Substitutions in a minibinder against a Novosphingobium BLUF domain protein

The target is a BLUF domain-containing protein from Novosphingobium, or possibly one domain of it.

Target sequence: MTGDIRITPLSRLLYVSRCTLEETGAARDYLVAELTERSARRNAAVQLTGTLLCVGDAFIQVLEGPPAAIERTFEAICCDFRHEDVKLIDLVPVRERIFPEWSMVRIGADAEASVALEGDLEDIRFLVGINAREAISQMRRLLDSQRPTAEAA

Starting binder: SSKEKKIKNYKNFMEKMGIKGKAYKFLKKSEKKKKDLSEEEFKRQLHEISLEMEKELDKEFGI

The two are predicted to dock like this:
């Protein structure tokens, strides 16, 4: 972890947690969407970008940006009732953002496409425990495959 | 216990990140058993800290 400090410090954090929402199906999807939107607004205010996915009862999230903002945000996540058993998987200094387009985007939010994604999401959940960098690469690939060619940004 | 394991894990993560905020201080006190709280009260106090942190962010950025 102790490496060079970049001139423009930028870090990337990956964590996993257990979602404690008791709701299921569409009601749960709605609540997770609200959490994602709130996260996006707060992330924009502090120059954070990233992505979130839910696999079963697991939240998996990537945050990128200034180290101080990541620190405050992760501290708040650890205090949040909606997150249980928070586990820091990786925190590294980086030169570039992988997800610069979004203050926060949820992978697999499209309910109709989510059936095809179930296997991919489970693969990411498995990969998080053994190769954080590859897990993040797979998250990027899924976002690219889900985005229509239309201009969302 | 589940609480004690959580305290150690979260405190350790925060120390490695250099986090020294309200949540870290609460976890540090809890580990030293200066506040011996039930599982439910421990989680409730952490949530109160989370609400305080959200309020501070809202005020700072007008969210």
């Amino acid at each position: 972890m102790t490496g060079d400090i970049r001139i423009t410090p930028l870090s990337r954090l990956l964590y996993v947690s257990r979602c404690t929402l008791e709701e299921t199906g569409a009601a749960r999807d709605y609540l997770v969407a609200e959490l994602t939107e709130r996260s996006a607004r707060r992330n924009a205010a502090v120059q954070l970008t990233g992505t979130l996915l839910c696999v079963g009862d697991a939240f998996i999230q990537v945050l990128e940006g200034p180290p101080a903002a990541i620190e405050r945000t992760f501290e708040a996540i650890c205090c949040d009732f909606r997150h249980e058993d928070v586990k820091l998987i990786d925190l590294v200094p980086v030169r570039e953002r992988i997800f610069p387009e979004w203050s926060m985007v949820r992978i697999g939010a499209d309910a109709e496409a989510s059936v095809a994604l179930e296997g991919d999401l489970e693969d990411i959940r498995f990969l998080v425990g053994i190769n954080a960098r590859e897990a993040i690469s797979q998250m990027r690939r899924l976002l690219d495959s889900q985005r229509p060619t239309a201009e969302a940004a | 216990s589940s609480k004690e394991k959580k305290i150690k894990n979260y405190k350790n993560f925060m120390e490695k990140m250099g986090i020294k905020g309200k949540a870290y201080k609460f976890l540090k006190k809890s580990e030293k058993k200066k506040k011996d709280l039930s599982e439910e009260e421990f989680k409730r106090q952490l949530h109160e800290i989370s609400l305080e942190m959200e309020k501070e962010l809202d005020k700072e950025f007008g969210i």

Every structure and outcome described here is a computational prediction, and none has been measured.

Trial 1 makes the substitutions Y10W, M14A and R44K in the binder. Y10 in helix 1 rests against target C78 and V86 and hydrogen bonds to the backbone of D85 and V86. Binder M14 lies against target E75 and C78, while binder R44 has no lasting contact. The combination is computed to be unfavorable, and the starting design remains the running best. The variant cannot be placed reliably on the target. Tryptophan may fit poorly or alanine may leave a gap, but the effects cannot be separated.

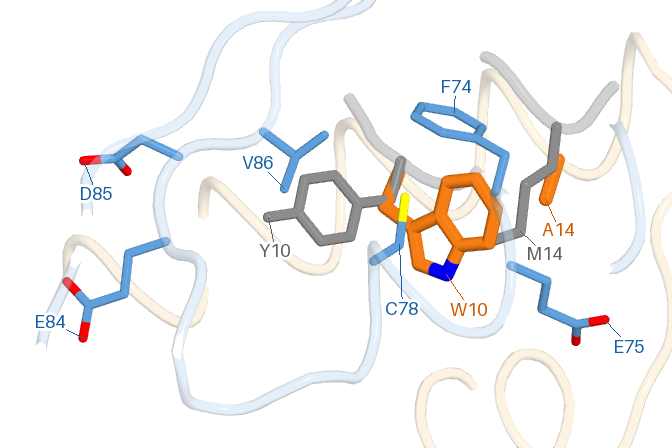
Y10W and M14A near target E75, C78, D85 and V86, with old side chains in gray, new ones in orange and target residues in blue. Only one of the repeated predictions is pictured each time, with dashes for its possible hydrogen bonds; the description keeps to bonds found in a majority of the models.

Trial 2 tests F61L near the end of binder helix 3, where phenylalanine touches target A45 and V46. This is computed to be favorable and becomes the running best. Leucine keeps the contact with A45. A smaller, nonpolar side chain may settle more easily against these short target residues, though the contacts alone do not explain the gain.

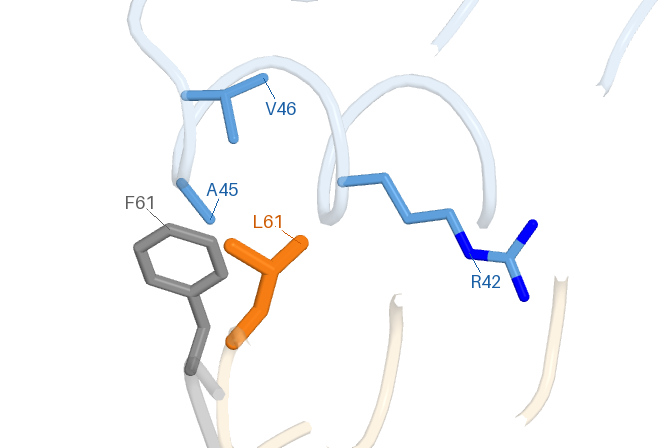
F61L beside target R42, A45 and V46.

Trial 3 makes Y10R, replacing the tyrosine that sits against target C78 and V86 and bonds to the D85 and V86 backbone. The computed result is strongly unfavorable, so the running best stands. No dependable binding arrangement emerges. In this background, a flexible, charged arginine apparently cannot stand in for the ring.

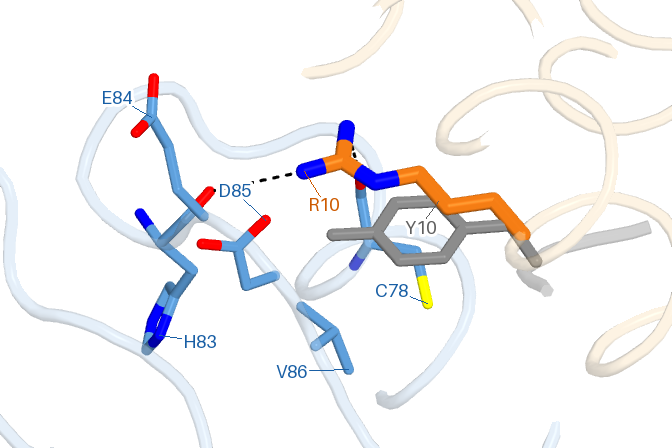
Y10R near target C78, H83, E84, D85 and V86.

In trial 4, L57F replaces a helix 3 leucine that only grazes target R72. The substitution is computed to be favorable and joins F61L in the running best. Phenylalanine reaches target R42, V46 and R72. Its broad ring probably fills space that leucine left open, lying against valine and the long arginine side chains. The gain comes despite binder M17 losing touch with target L88, and binder E54 losing a salt bridge to target R82.

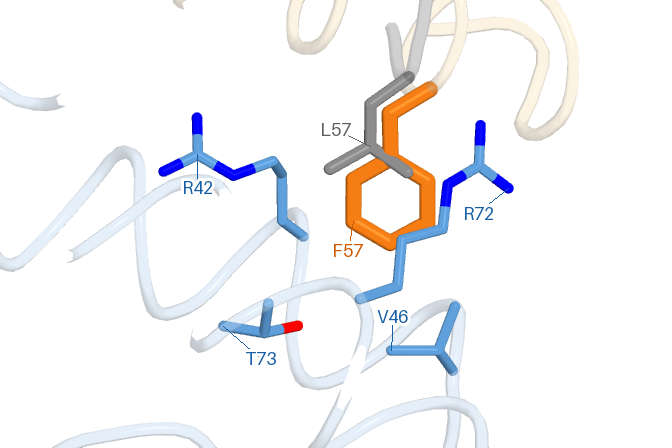
L57F among target R42, V46, R72 and T73.

Trial 5 applies Y10R to the design that now carries F57. The tyrosine has the same contacts as before, with target C78, D85 and V86. Again the substitution is computed to be strongly unfavorable, and it is dropped. The binder's position is uncertain, which suggests that better packing on helix 3 is not enough to accommodate this arginine.

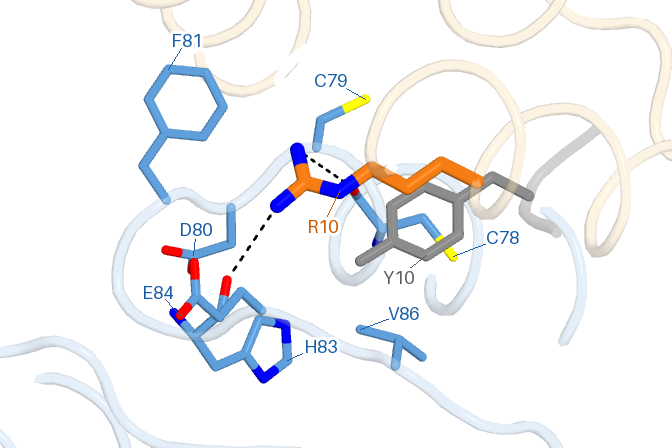
Y10R near target C78, D80, H83 and V86.

Trial 6 combines M17V, E54A and I63V. Binder M17 nestles against target E71, F74 and L91. Binder E54 and I63 both touch target R42, with E54 also forming a salt bridge to it. Together the substitutions are computed to be highly unfavorable, leaving the running best unchanged. The model yields no trustworthy complex. Each side chain is shortened and a charge pair is removed, so both ends of the interface may suffer, but no single substitution can be blamed.

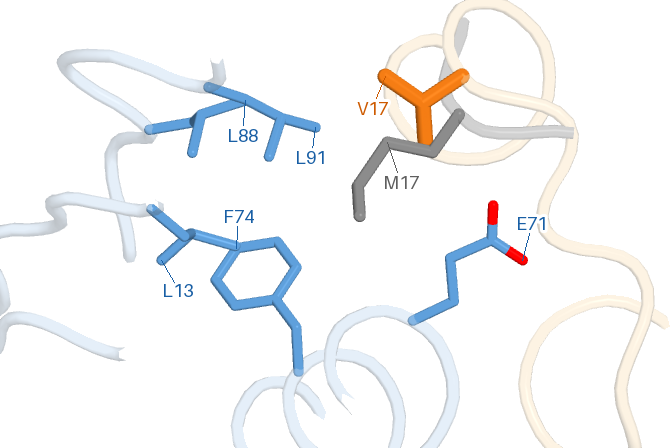
M17V near target E71, F74, L88 and L91.

Trial 7 makes I49Y in helix 3, where isoleucine has no persistent target contact in the running best. This is computed to be very unfavorable and is not kept. The variant has no well-defined position on the target. Since no steady contact was there to lose, the contacts offer no explanation.

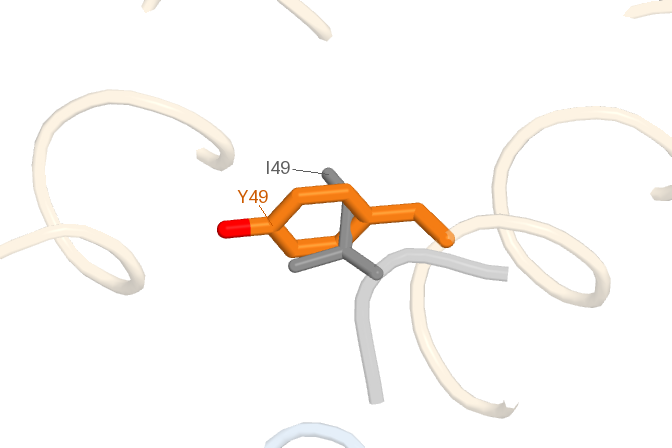
I49Y with the variant laid onto the earlier design's pose, and no target residue close enough to draw.

Trial 8 brings together K6N, Y10R and I49Y. Binder K6 just brushes target E84, Y10 holds its contacts with target C78, D85 and V86, and I49 has no steady partner. The set is computed to be favorable, and all three substitutions enter the running best.

Binder N6 now lies against target E84, and Y49 against target C79. R10 touches target C78 and hydrogen bonds to the backbone of C78, D80 and H83, a role suited to arginine's hydrogen bond donors. Nearby, binder N9 gains contact with target D85 and a bond to the V86 backbone, and binder L27 reaches target C79. Binder Y24 loses its backbone bond to target E75, and binder S50 leaves C79. Because Y10R and I49Y were each strongly unfavorable alone, the gain seems to depend on the combination, perhaps through a shift in how the binder sits. K6N has no test of its own.

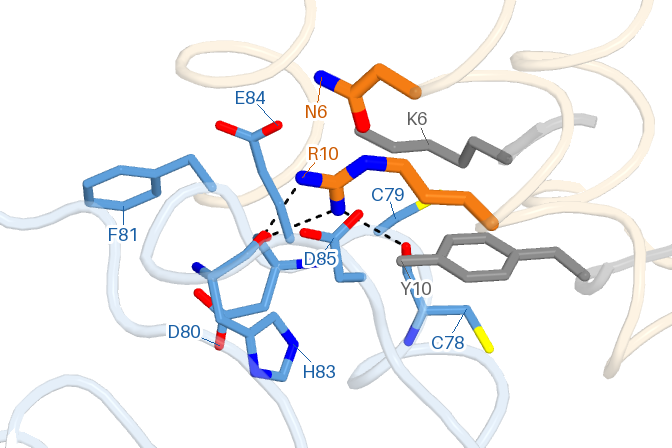
Y10R and K6N beside target C78, D80, H83, E84 and D85.

Trial 9 tests N6K, K28E and H47Y. Binder N6 touches target E84, K28 in helix 2 has no regular contact, and H47 in helix 3 leans on target F81. The computed effect is unfavorable, so the trial 8 design stays. K6 forms a salt bridge with E84, E28 remains out of contact, and Y47 lies against target R82 instead of F81. Binder N9 loses its hold on target D85 and V86, and R10 trades packing on C78 for F81. The salt bridge and other new contacts apparently do not make up for this rearrangement.

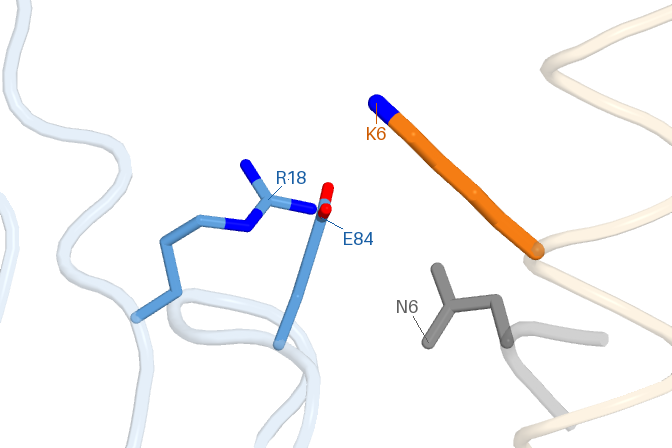
N6K beside target R18 and E84.

Trial 10 makes L51A, shortening a helix 3 leucine that rests on target F81. It is computed to be strongly unfavorable and is discarded. Alanine makes no lasting contact, binder N9 separates from target D85 and V86, and binder L27 from target C79. Although binder R10 now touches F81, that ring probably needs leucine's nonpolar bulk alongside it.

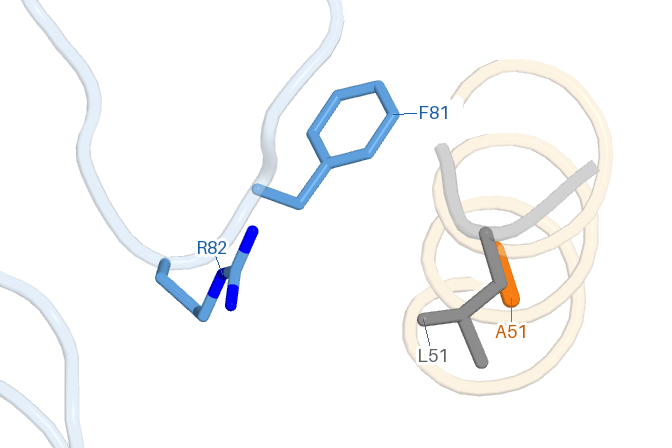
L51A near target F81 and R82.

Trial 11 takes H47Y alone, replacing the histidine against target F81. The computation finds it highly unfavorable, and the running best holds. Tyrosine again turns to target R82, while binder N9 loses target D85 and V86 and binder F13 loses target F74. The longer ring may not fit where histidine does. The penalty is greater than in trial 9, so its size depends on the accompanying substitutions.

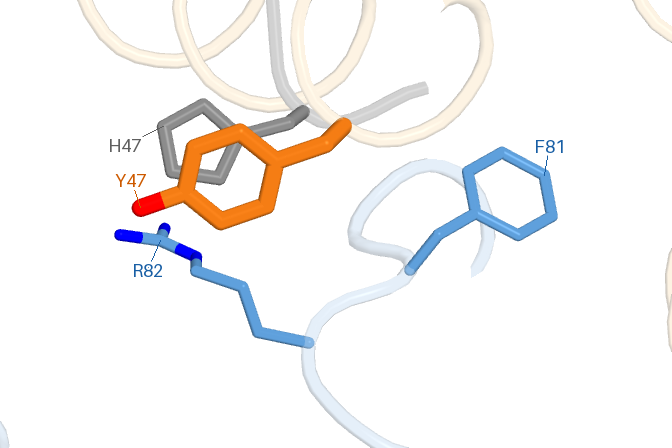
H47Y beside target F81 and R82.

In trial 12, S50G removes a helix 3 side chain at a position that touches target D80 and F81 and hydrogen bonds to the F81 backbone. This is computed to be very unfavorable and is set aside. Glycine barely reaches target C79. Binder N6, N9 and L27 also lose packing, though binder R10 and K43 pick up F81. Serine probably anchors the target loop with its small hydroxyl group, and glycine may loosen the helix as well.

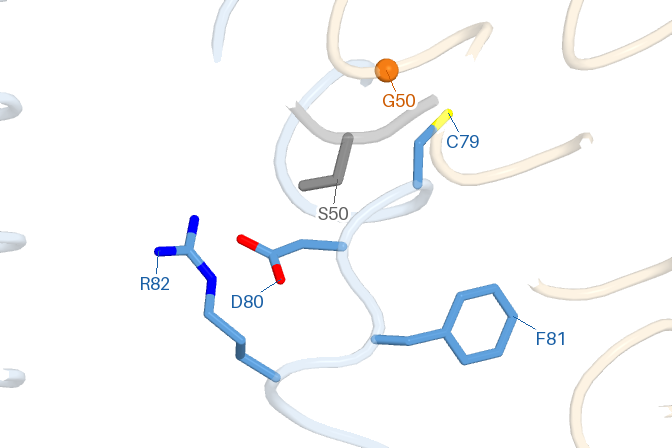
S50G near target C79, D80, F81 and R82.

Trial 13 combines N6K, H47Y and L51A. Binder N6 contacts target E84, and H47 and L51 both contact target F81. The result is computed to be unfavorable, and none of the substitutions is carried forward. K6 only skims E84, and A51 only skims target R82. Y47 lies against R82 and hydrogen bonds to target T20, including its backbone. Those bonds may explain why the penalty is smaller than for H47Y or L51A alone. Still, neither position holds F81, and binder N9 again loses target D85 and V86.

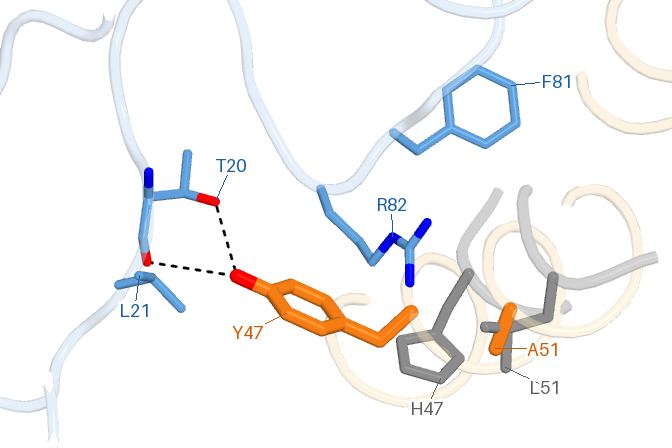
H47Y and L51A near target T20, F81 and R82.

Trial 14 makes F57I, where the binder's phenylalanine now lies against target R42, R72 and T73. The computed outcome is strongly unfavorable, so F57 stays. No reliable complex is predicted. With both leucine and isoleucine faring worse than phenylalanine, the site seems to need the ring's reach and flat face, beyond nonpolar character alone.

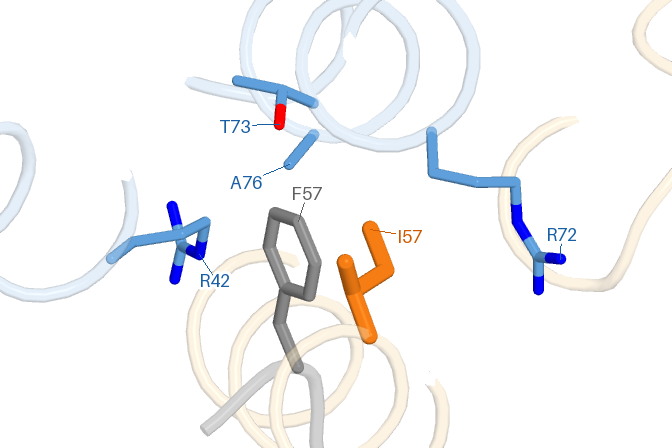
F57I among target R42, R72, T73 and A76.

Trial 15 tests L46V at a helix 3 leucine that touches target C79 and F81. This is computed to be highly unfavorable and is not adopted. The binder's placement becomes uncertain. Valine may be too short to span these target residues, and its branching near the backbone is less suited to a helix.

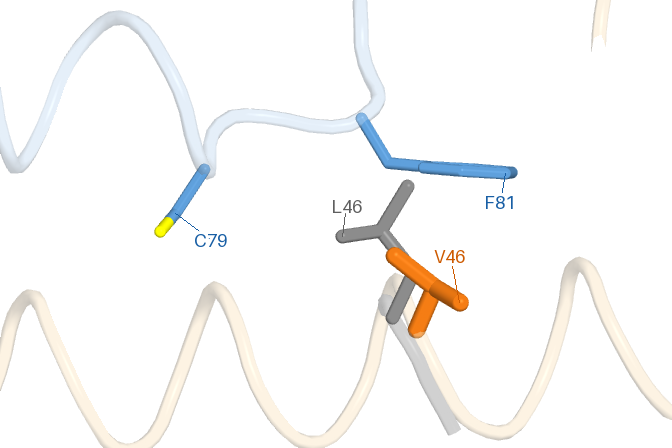
L46V near target C79 and F81.

Trial 16 makes K34L in a binder loop, where lysine has no steady contact with the target. It is computed to be strongly unfavorable, and the running best is unchanged. Leucine makes no steady contact either, yet binder N6 loses target E84 and binder N9 loses target D85 and V86, while R10 gains F81. The effect appears indirect, and the contacts do not reveal its cause.

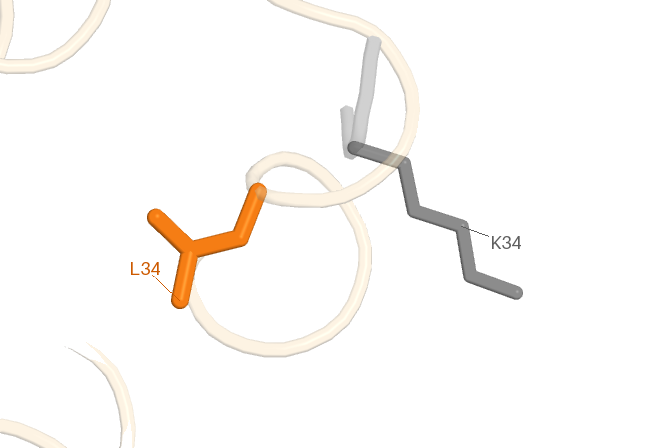
K34L, with no target residue close enough to draw.

The best design overall is that of trial 8, carrying K6N, Y10R, I49Y, L57F and F61L. It is computed to be much more favorable than the starting design, and its interface is predicted with confidence.

Final binder: SSKEKNIKNRKNFMEKMGIKGKAYKFLKKSEKKKKDLSEEEFKRQLHEYSLEMEKEFDKELGI

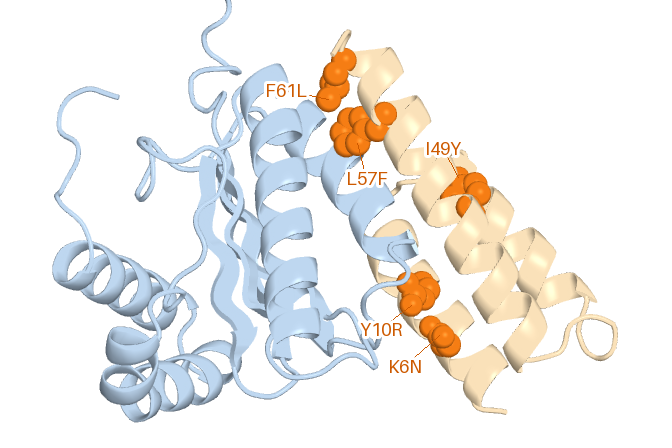
The whole final complex, with the target in pale blue, the binder in pale orange and side chains that differ from the start as orange spheres.

The predictions favor a binder that closely holds the target's stretch from C78 to V86. Around target F81, they prefer leucines at binder positions 46 and 51, histidine at 47 and a hydrogen-bonding serine at 50. Binder R10 and N9 bond to the backbone of this stretch, but arginine is favored at position 10 only in the design that also gains N6 and Y49, so these are best kept as a set. Binder F13 and M17 supply nonpolar cover for target F74, L88 and L91, though neither was changed alone.

Toward target R42 and R72, the predictions favor an aromatic ring at binder position 57, with leucine at 61 against target A45. Acidic binder residues E54, D58 and E60 pair with the arginines here, although their individual worth is untested. The changes to avoid are shortening the side chains around target F81, putting tyrosine at binder position 47 and replacing the ring at 57 with a branched aliphatic side chain. Positions without steady contact also call for care, since the predictions prefer lysine to leucine at binder position 34.